Student: The target is a UPF0223 family protein from Lactobacillaceae: MKPNYQYPLFEEWNRDELVKVFKLYQLVEDAYELNSGTNCQSLLAAYNDFKKIIPAKGEQRTLEREFEHNSGYNIFKCVKAAQNSNRKMFKMNK

The starting nanobody, numbered sequentially along its chain, is: QVQLQESGGGLVQAGGSLRLSCAASGRTDSINVMGWFRQAPGKEREFVAAVSWSSGITYYADSVKGRFTISRDNAKNTVFLQMNSLKPEDTAVYYCAGFNPLSYDSSSDDGIYWGKGTQVTVSS

This is the structural model for those sequences.
């Protein structure tokens, strides 16, 4: 069976899915931008929701690249840092 | 307790341009993402574009990339949608939307604020 969807991003998401993806984006932004950083558990939970919404890893990478192109922030590195942190809150280096 | 007011809709020929505005008032500290959705007759409301208030990062539906530009004026709690190279398929009611992804509650819809909509009609 061949894939035949062109671009299943924002236009195909219902409101809940869209907001959950924006939640991940905001938590990643906070990790880079806020002095208080971002909550590790919240970021990891948001990433799990993102993966459920977009189960294909190729599409996950496409969105992560678009986010990095727009923001300069790397979701994958941010998730890895949260996974390795012993702290409730963590910050990313710029 | 957020009010969203759209303006700038109208009738335009294909290939033309329009600029929509949406001003937010009230408890605007409860919004971090503002943007636009549209609904054509007989279709479901679909995402068009959004901007993050805190970061300035912009997002577009593929169908409008390269033709539409979203921008913001933080001092006035206003977003703009510049729509160029308009096509008849862009005909819809355009709704401004505002929400905070961190506080959104999917069980009640009370985390998304909607404007009343502005009609955009693109004639061939």
């Amino acid at each position: 069976m061949k894939p035949n969807y062109q671009y299943p991003l924002f236009e195909e998401w219902n409101r809940d899915e869209l907001v959950k993806v924006f939640k991940l984006y905001q938590l990643v932004e906070d990790a880079y931008e806020l002095n208080s950083g971002t909550n590790c558990q919240s970021l990891l939970a948001a990433y799990n929701d993102f993966k459920k919404i977009i189960p294909a890893k190729g599409e996950q990478r496409t969105l992560e690249r678009e986010f990095e192109h727009n923001s300069g922030y790397n979701i994958f590195k941010c998730v890895k840092a949260a996974q390795n942190s012993n702290r409730k809150m963590f910050k990313m280096n710029k | 307790q957020v009010q969203l007011q759209e303006s700038g809709g109208g009738l335009v020929q294909a290939g033309g341009s329009l600029r929509l505005s949406c001003a937010a008032s009230g408890r605007t500290d409860s919004i971090n993402v503002m943007g636009w959705f549209r609904q054509a007759p007989g279709k479901e409301r679909e995402f068009v574009a959004a901007v993050s208030w805190s970061s300035g990062i912009t997002y577009y539906a593929d169908s409008v990339k390269g033709r539409f530009t979203i921008s913001r004026d933080n001092a006035k709690n206003t977003v703009f949608l510049q729509m160029n190279s308009l096509k008849p398929e862009d005909t819809a009611v355009y709704y401004c939307a505002g929400f905070n992804p961190l506080s959104y509650d999917s069980s009640s819809d009370d985390g998304i604020y909607w404007g009343k909509g502005t009609q955009v009609t693109v004639s061939s």

Tutor: All structures and binding outcomes here come from a model, and none is measured.

Student: What happens with Thr58Glu in the nanobody's CDR2, plus Phe99Tyr and Tyr104Phe in CDR3?

Tutor: This candidate is predicted to destabilize the complex severely, so the starting design remains the template. There, Phe99 rests on target Val19 and Phe22, Tyr104 hydrogen-bonds to target Asp16, and Thr58 grazes target Asn70. The swaps add a hydroxyl at a greasy contact, remove one from a polar contact and introduce a charge. No reliable pose emerges, and I can't separate their effects.

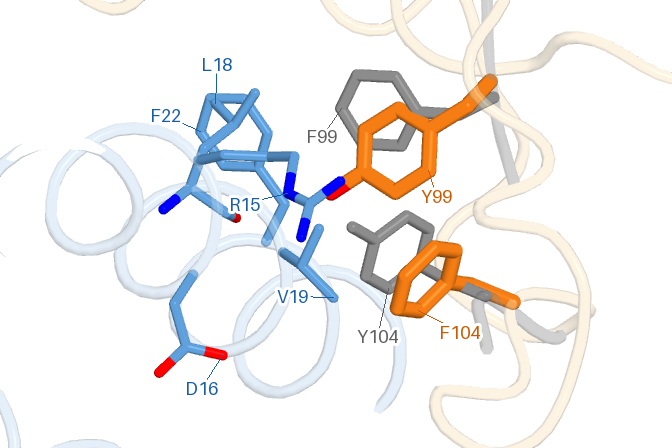
Phe99Tyr and Tyr104Phe near target Asp16, Val19 and Phe22, with old side chains gray, new ones orange and target residues blue. Only one of the repeated predictions is pictured each time, with dashes for its possible hydrogen bonds; the text counts only contacts that most of the models share.

Student: And Thr58Leu with Pro101Glu?

Tutor: Again the prediction is a strongly destabilized complex, with no dependable pose. The template's Pro101, in CDR3, lies against target Phe22 and Lys23. Glutamate may be costly to bury beside an aromatic ring, though Leu58 could also contribute.

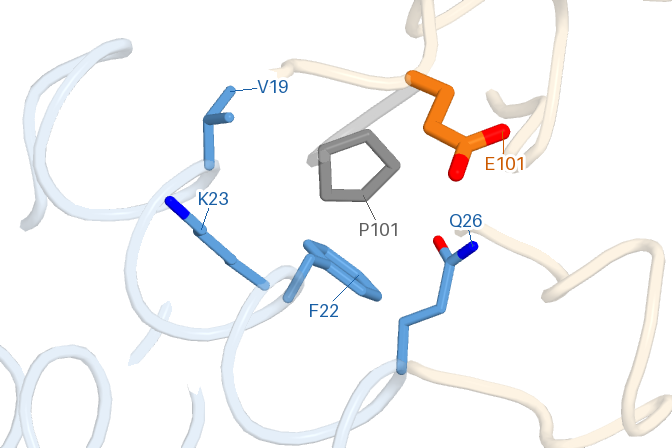
Pro101Glu laid onto the template's pose, near target Val19, Phe22, Lys23 and Gln26.

Student: What about Pro101Tyr with Asp109Lys, also in CDR3?

Tutor: The pair is predicted to destabilize the complex. Tyr101 reaches target Lys23 and Gln26 but leaves Phe22, which also loses the binder's Phe99. Target Gln26 trades its hydrogen bond with binder Asn32 for one with Ser52. Position 109 has no lasting contact either way, so I suspect the bulky ring disturbs the packing.

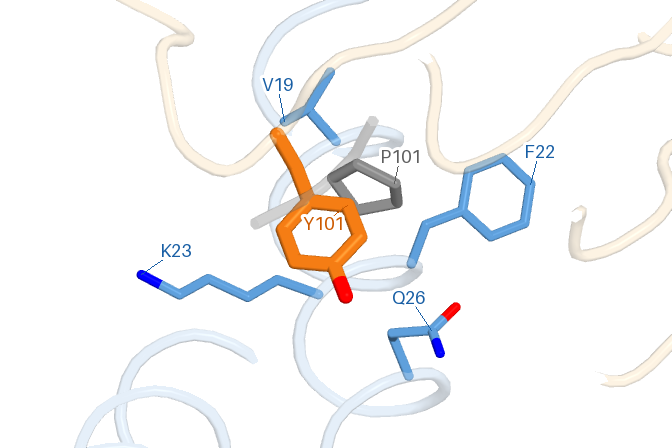
Pro101Tyr near target Val19, Phe22, Lys23 and Gln26.

Student: How does Pro101Asp fare alone?

Tutor: It is predicted to destabilize the complex greatly, leaving no trustworthy pose. You might expect aspartate to pair with target Lys23, but losing nonpolar contact with target Phe22 and burying a charge probably cost more.

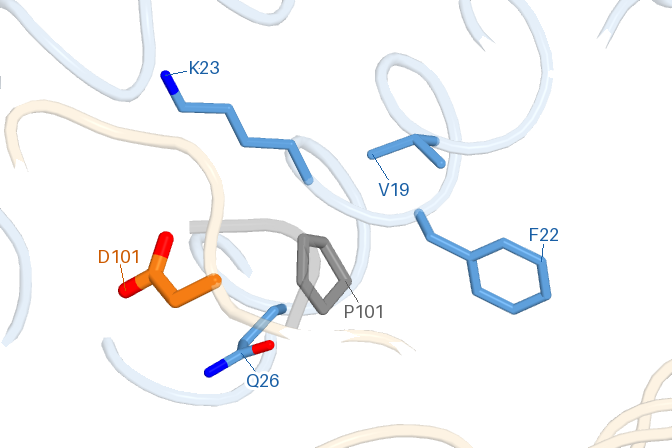
Pro101Asp laid onto the template's pose, near target Val19, Phe22, Lys23 and Gln26.

Student: What do Asn100Ile and Leu102Tyr do in CDR3?

Tutor: Together they are predicted to destabilize the complex sharply, and the model can't place the binder reliably. Asn100 only brushes target Gln26, whereas Leu102 sits against target Lys23, Gln26 and Leu27. Tyrosine may fit poorly there, or isoleucine may reshape the loop.

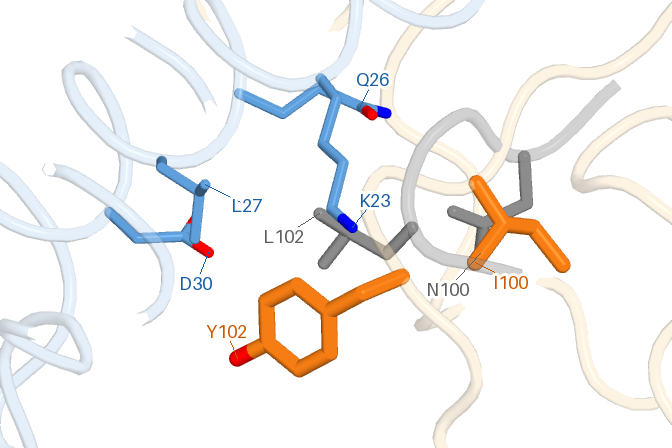
Leu102Tyr and Asn100Ile near target Lys23, Gln26, Leu27 and Asp30.

Student: And Ser106Thr, further along that loop?

Tutor: Predicted stability is essentially unchanged, and the template stays. Both side chains lean on target Asp16, and the extra methyl group finds no new partner.

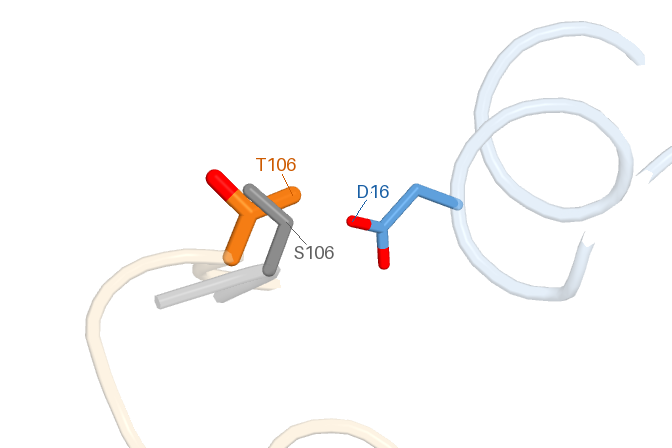
Ser106Thr beside target Asp16.

Student: What about Phe99Asn?

Tutor: This swap alone is predicted to destabilize the complex heavily, and no convincing pose remains. A small polar amide presumably can't replace the ring's hydrophobic cover over target Val19 and Phe22.

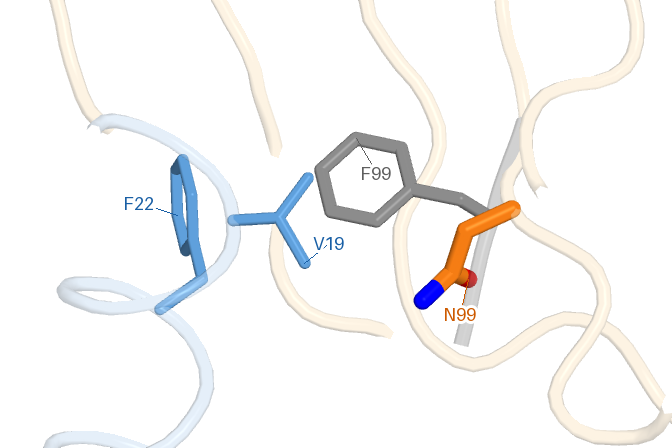
Phe99Asn laid onto the template's pose, near target Val19 and Phe22.

Student: Suppose we combine Tyr104Pro, Ser106Pro and Asp109Leu?

Tutor: They are predicted neither to stabilize nor to destabilize the complex appreciably, so they aren't kept. Position 104 lets go of target Asp16 and Val19, position 106 leaves Asp16, and Leu109 finds no steady partner. Meanwhile, binder Asp110 gains a salt bridge to target Arg15, which may compensate. This stretch seems adaptable.

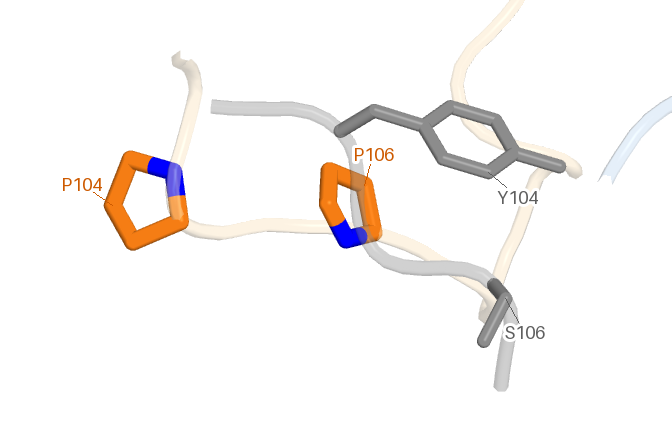
Tyr104Pro and Ser106Pro, with the old binder laid onto the new pose and no target residue close enough to draw.

Student: How about Ile57Ala in CDR2 with Pro101Val?

Tutor: This candidate is predicted to stabilize the complex and becomes the template. Val101 keeps proline's contacts with target Phe22 and Lys23 and adds Val19 and Gln26, suggesting that a compact hydrophobic branch suits this helix face. The pose shifts, taking position 57 from target Glu29 and Ser71 to Tyr5 and Tyr7. Binder Ser52 and Ser54 gain hydrogen bonds to target Gln26 and Glu29, respectively, while binder Asn32 loses its bond to Gln26. Binder Glu46 also escapes the like charge of target Glu11. Neither swap can take sole credit.

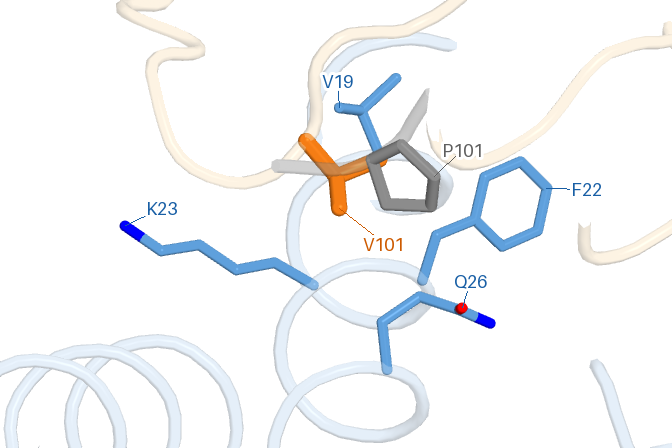
Pro101Val near target Val19, Phe22, Lys23 and Gln26.

Student: What follows from Asn32Glu in CDR1, Tyr59Thr in CDR2 and Phe99Gly?

Tutor: The model predicts a badly destabilized complex, without a credible pose. Asn32 hardly meets target Gln26, but Tyr59 lies against target Tyr7, Leu9, Phe22 and Tyr25. Removing that ring along with Phe99 probably strips away much of the hydrophobic interface.

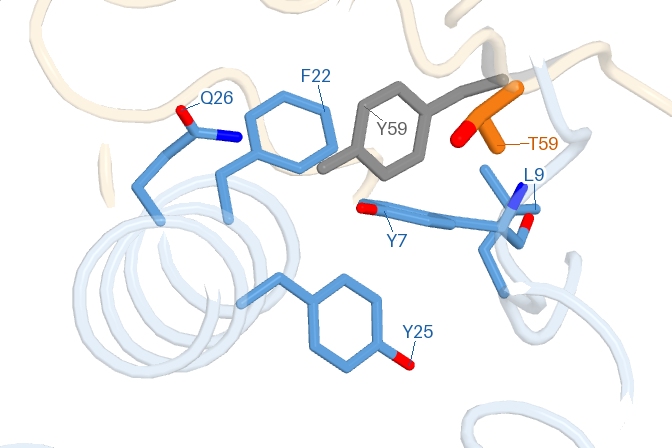
Tyr59Thr laid onto the template's pose, near target Tyr7, Leu9, Phe22 and Tyr25.

Student: And Asn32Lys, Ser52Gln and Phe99Met?

Tutor: These too are predicted to destabilize the complex greatly, with the pose unresolved. In CDR2, the template's Ser52 hydrogen-bonds to target Gln26 and Glu29, a geometry the longer glutamine may not reproduce. Methionine is hydrophobic but lacks Phe99's flat ring, and Lys32 adds a charge. Any could be responsible.

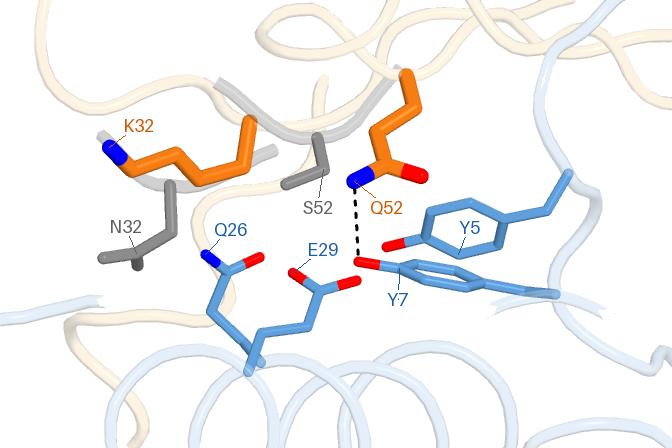
Ser52Gln and Asn32Lys near target Tyr5, Tyr7, Gln26 and Glu29.

Student: What about Ser54Asp and Gly56Arg in CDR2?

Tutor: The predicted effect is to destabilize the complex. Ser54's hydrogen bond to target Glu29 goes, as does Ser52's, plausibly because aspartate and glutamate repel. Asp54 merely skims target Gln26, and Arg56 makes only glancing contact with target Asn4 and Tyr5.

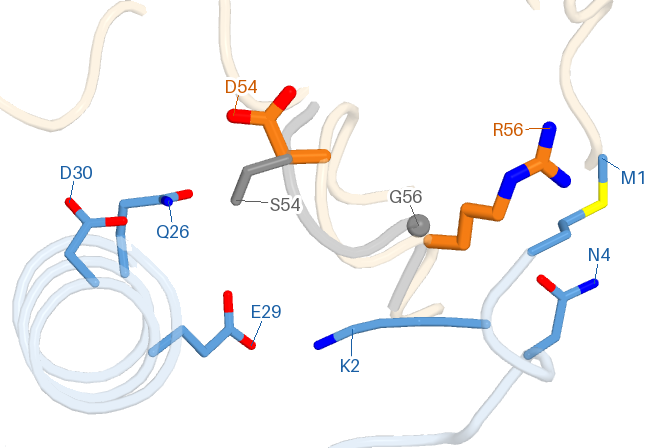
Ser54Asp and Gly56Arg near target Asn4, Gln26, Glu29 and Asp30.

Student: And Gly56Lys, Ala57Val and Ser106Asn?

Tutor: That set is predicted to destabilize the complex. Lys56 finds no steady partner, and Asn106 stays on target Asp16. Position 57 moves from target Tyr5 and Tyr7 to Asn70 and Ser71, while binder Val33 loses target Gln26. This CDR2 turn may prefer small residues, though the contacts don't settle the cause.

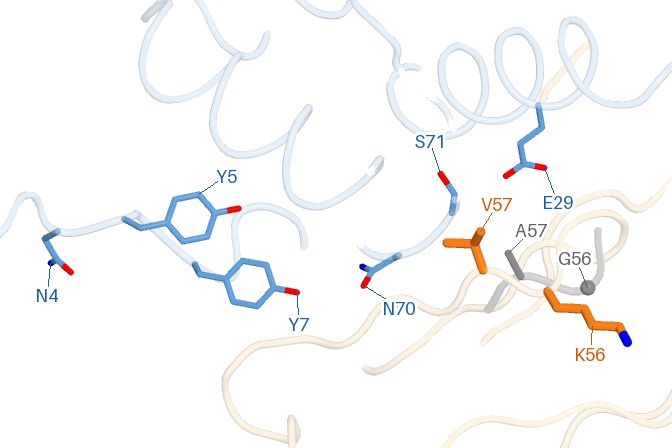
Ala57Val and Gly56Lys near target Tyr5, Tyr7, Asn70 and Ser71.

Student: What does Leu102Val do?

Tutor: On this template, it is predicted to destabilize the complex severely, and no reliable pose is found. Leu102 touches target Lys23 and Leu27. The shorter valine might fall short in this arrangement, but those contacts hardly explain so large an effect.

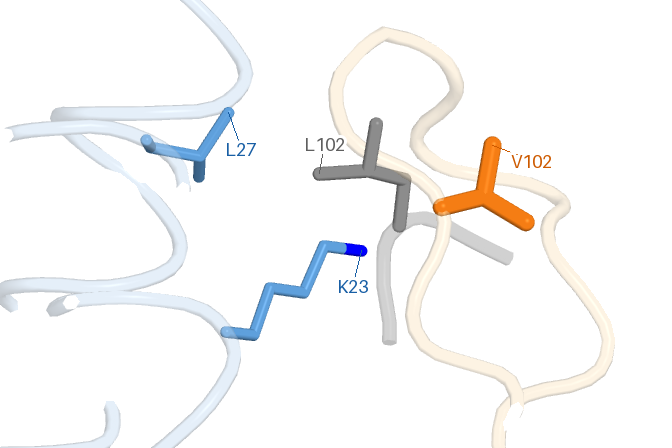
Leu102Val near target Lys23 and Leu27.

Student: What about Val33Glu in CDR1, with Phe99Tyr and Ser106Ile?

Tutor: Strong destabilization of the complex is predicted, with no dependable pose. Val33 and Phe99 both touch target Phe22, so a charge and a hydroxyl there probably spoil nonpolar packing. The role of isoleucine, replacing the serine beside target Asp16, is unclear.

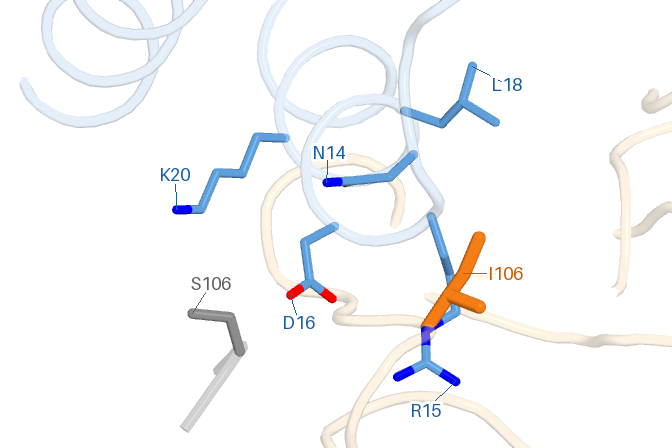
Ser106Ile laid onto the template's pose, near target Asn14, Arg15 and Asp16.

Student: And Ile31Val in CDR1, with Thr58Ala and Ser106Pro?

Tutor: They are predicted to stabilize the complex, and all three enter the template. Position 31 has no steady target contact before or after. Ala58 keeps the backbone hydrogen bonds to target Tyr5 and Tyr7, which need no threonine side chain. Pro106 stays on target Asp16, and binder Tyr104 gains a hydrogen bond to target Arg15. Proline might steady the loop, but its contribution isn't isolated.

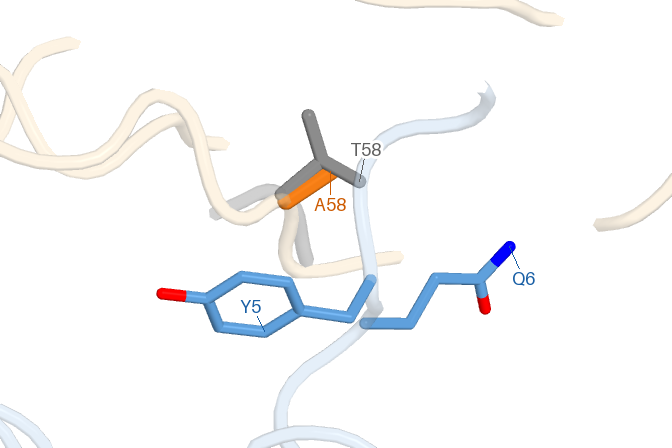
Thr58Ala near target Tyr5 and Gln6.

Student: How does Ser52Phe fare?

Tutor: By itself it is predicted to stabilize the complex, giving a new template. Serine's hydrogen bonds to target Gln26 and Glu29 disappear, as does binder Ser54's bond to Glu29. In exchange, the ring nestles against target Phe22, Tyr25, Gln26 and Glu29. Covering that partly aromatic surface seems worth more than the lost bonds.

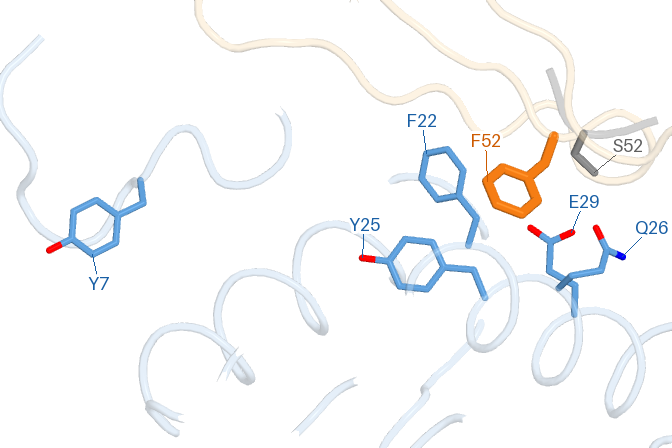
Ser52Phe near target Phe22, Tyr25, Gln26 and Glu29.

Student: What does Leu102Val do on this template?

Tutor: Here the predicted stability barely moves, so leucine stays. Valine retains leucine's current contacts with target Gln26 and Leu27 and adds a backbone hydrogen bond to target Lys23. Perhaps the intervening swaps secure the binder enough to tolerate it. A swap's effect can depend on its background.

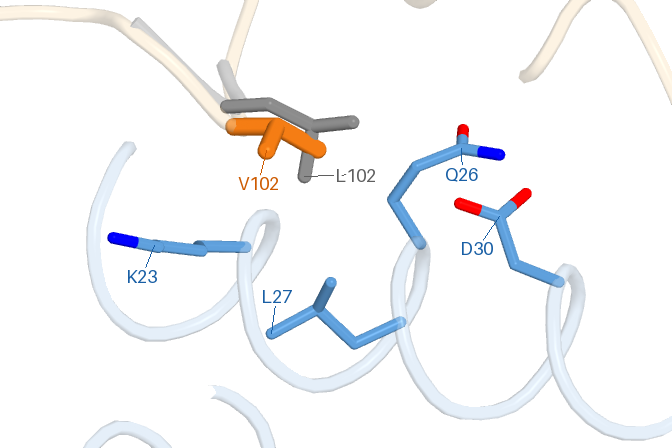
Leu102Val near target Lys23, Gln26, Leu27 and Asp30.

Student: And Leu102Val with Ser108Arg and Gly111Asn in CDR3?

Tutor: The complex is predicted to be about as stable as before, so none is kept. Val102 makes the same contacts as it does alone, and positions 108 and 111 have no lasting hold on the target before or after.

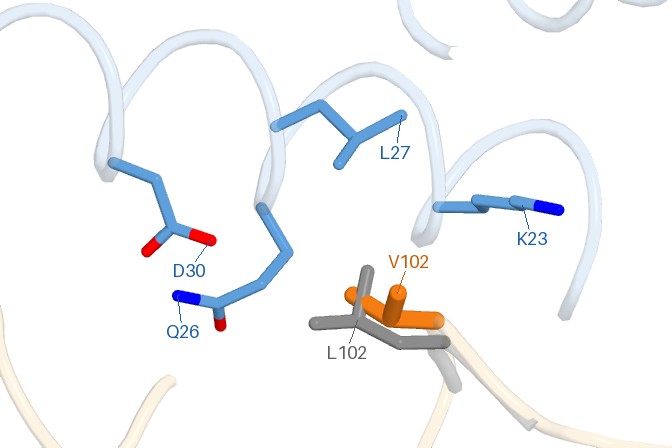
Leu102Val beside target Lys23, Gln26, Leu27 and Asp30.

Student: Which design comes out best overall?

Tutor: The template carrying Ile31Val, Ser52Phe, Ile57Ala, Thr58Ala, Pro101Val and Ser106Pro, which is predicted to form a far more stable complex than the starting design.

Its sequence is: QVQLQESGGGLVQAGGSLRLSCAASGRTDSVNVMGWFRQAPGKEREFVAAVFWSSGAAYYADSVKGRFTISRDNAKNTVFLQMNSLKPEDTAVYYCAGFNVLSYDPSSDDGIYWGKGTQVTVSS

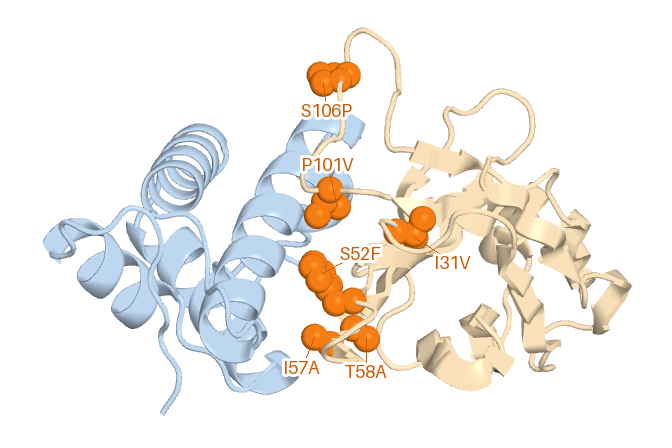
The whole final complex, with the target pale blue, the binder pale orange and side chains that differ from the start as orange spheres.

Student: So what does this target want from a binder?

Tutor: The predictions favor hydrophobic cover over target Leu18, Val19, Phe22 and Tyr25, extending to Phe10 and Leu27. That means aromatic rings at binder positions 52, 59 and 99, compact nonpolar residues at 33 and 101, and leucine at 102, where valine is tolerated only in some backgrounds. Framework Phe37 and Phe47 join in, though they were never varied.

Around that core, the final model favors polar partners. Binder Ser54 and Ser55 hydrogen-bond to target Glu33 and Glu29, Ser63 to target Glu11, and Tyr104 to target Arg15 and Asp16. Binder Lys65 and Asp109 form salt bridges with target Glu66 and Arg15. Alanines suit 57 and 58, which in this model lie by target Asn70 instead of Tyr5 and Tyr7, so that edge of the pose is less certain.

The predictions argue against replacing Phe99 or putting an acid at 101. More tentatively, since these swaps came with others, they disfavor acids at 33 and 54, tyrosine at 101 or 102, and long charged side chains at 56.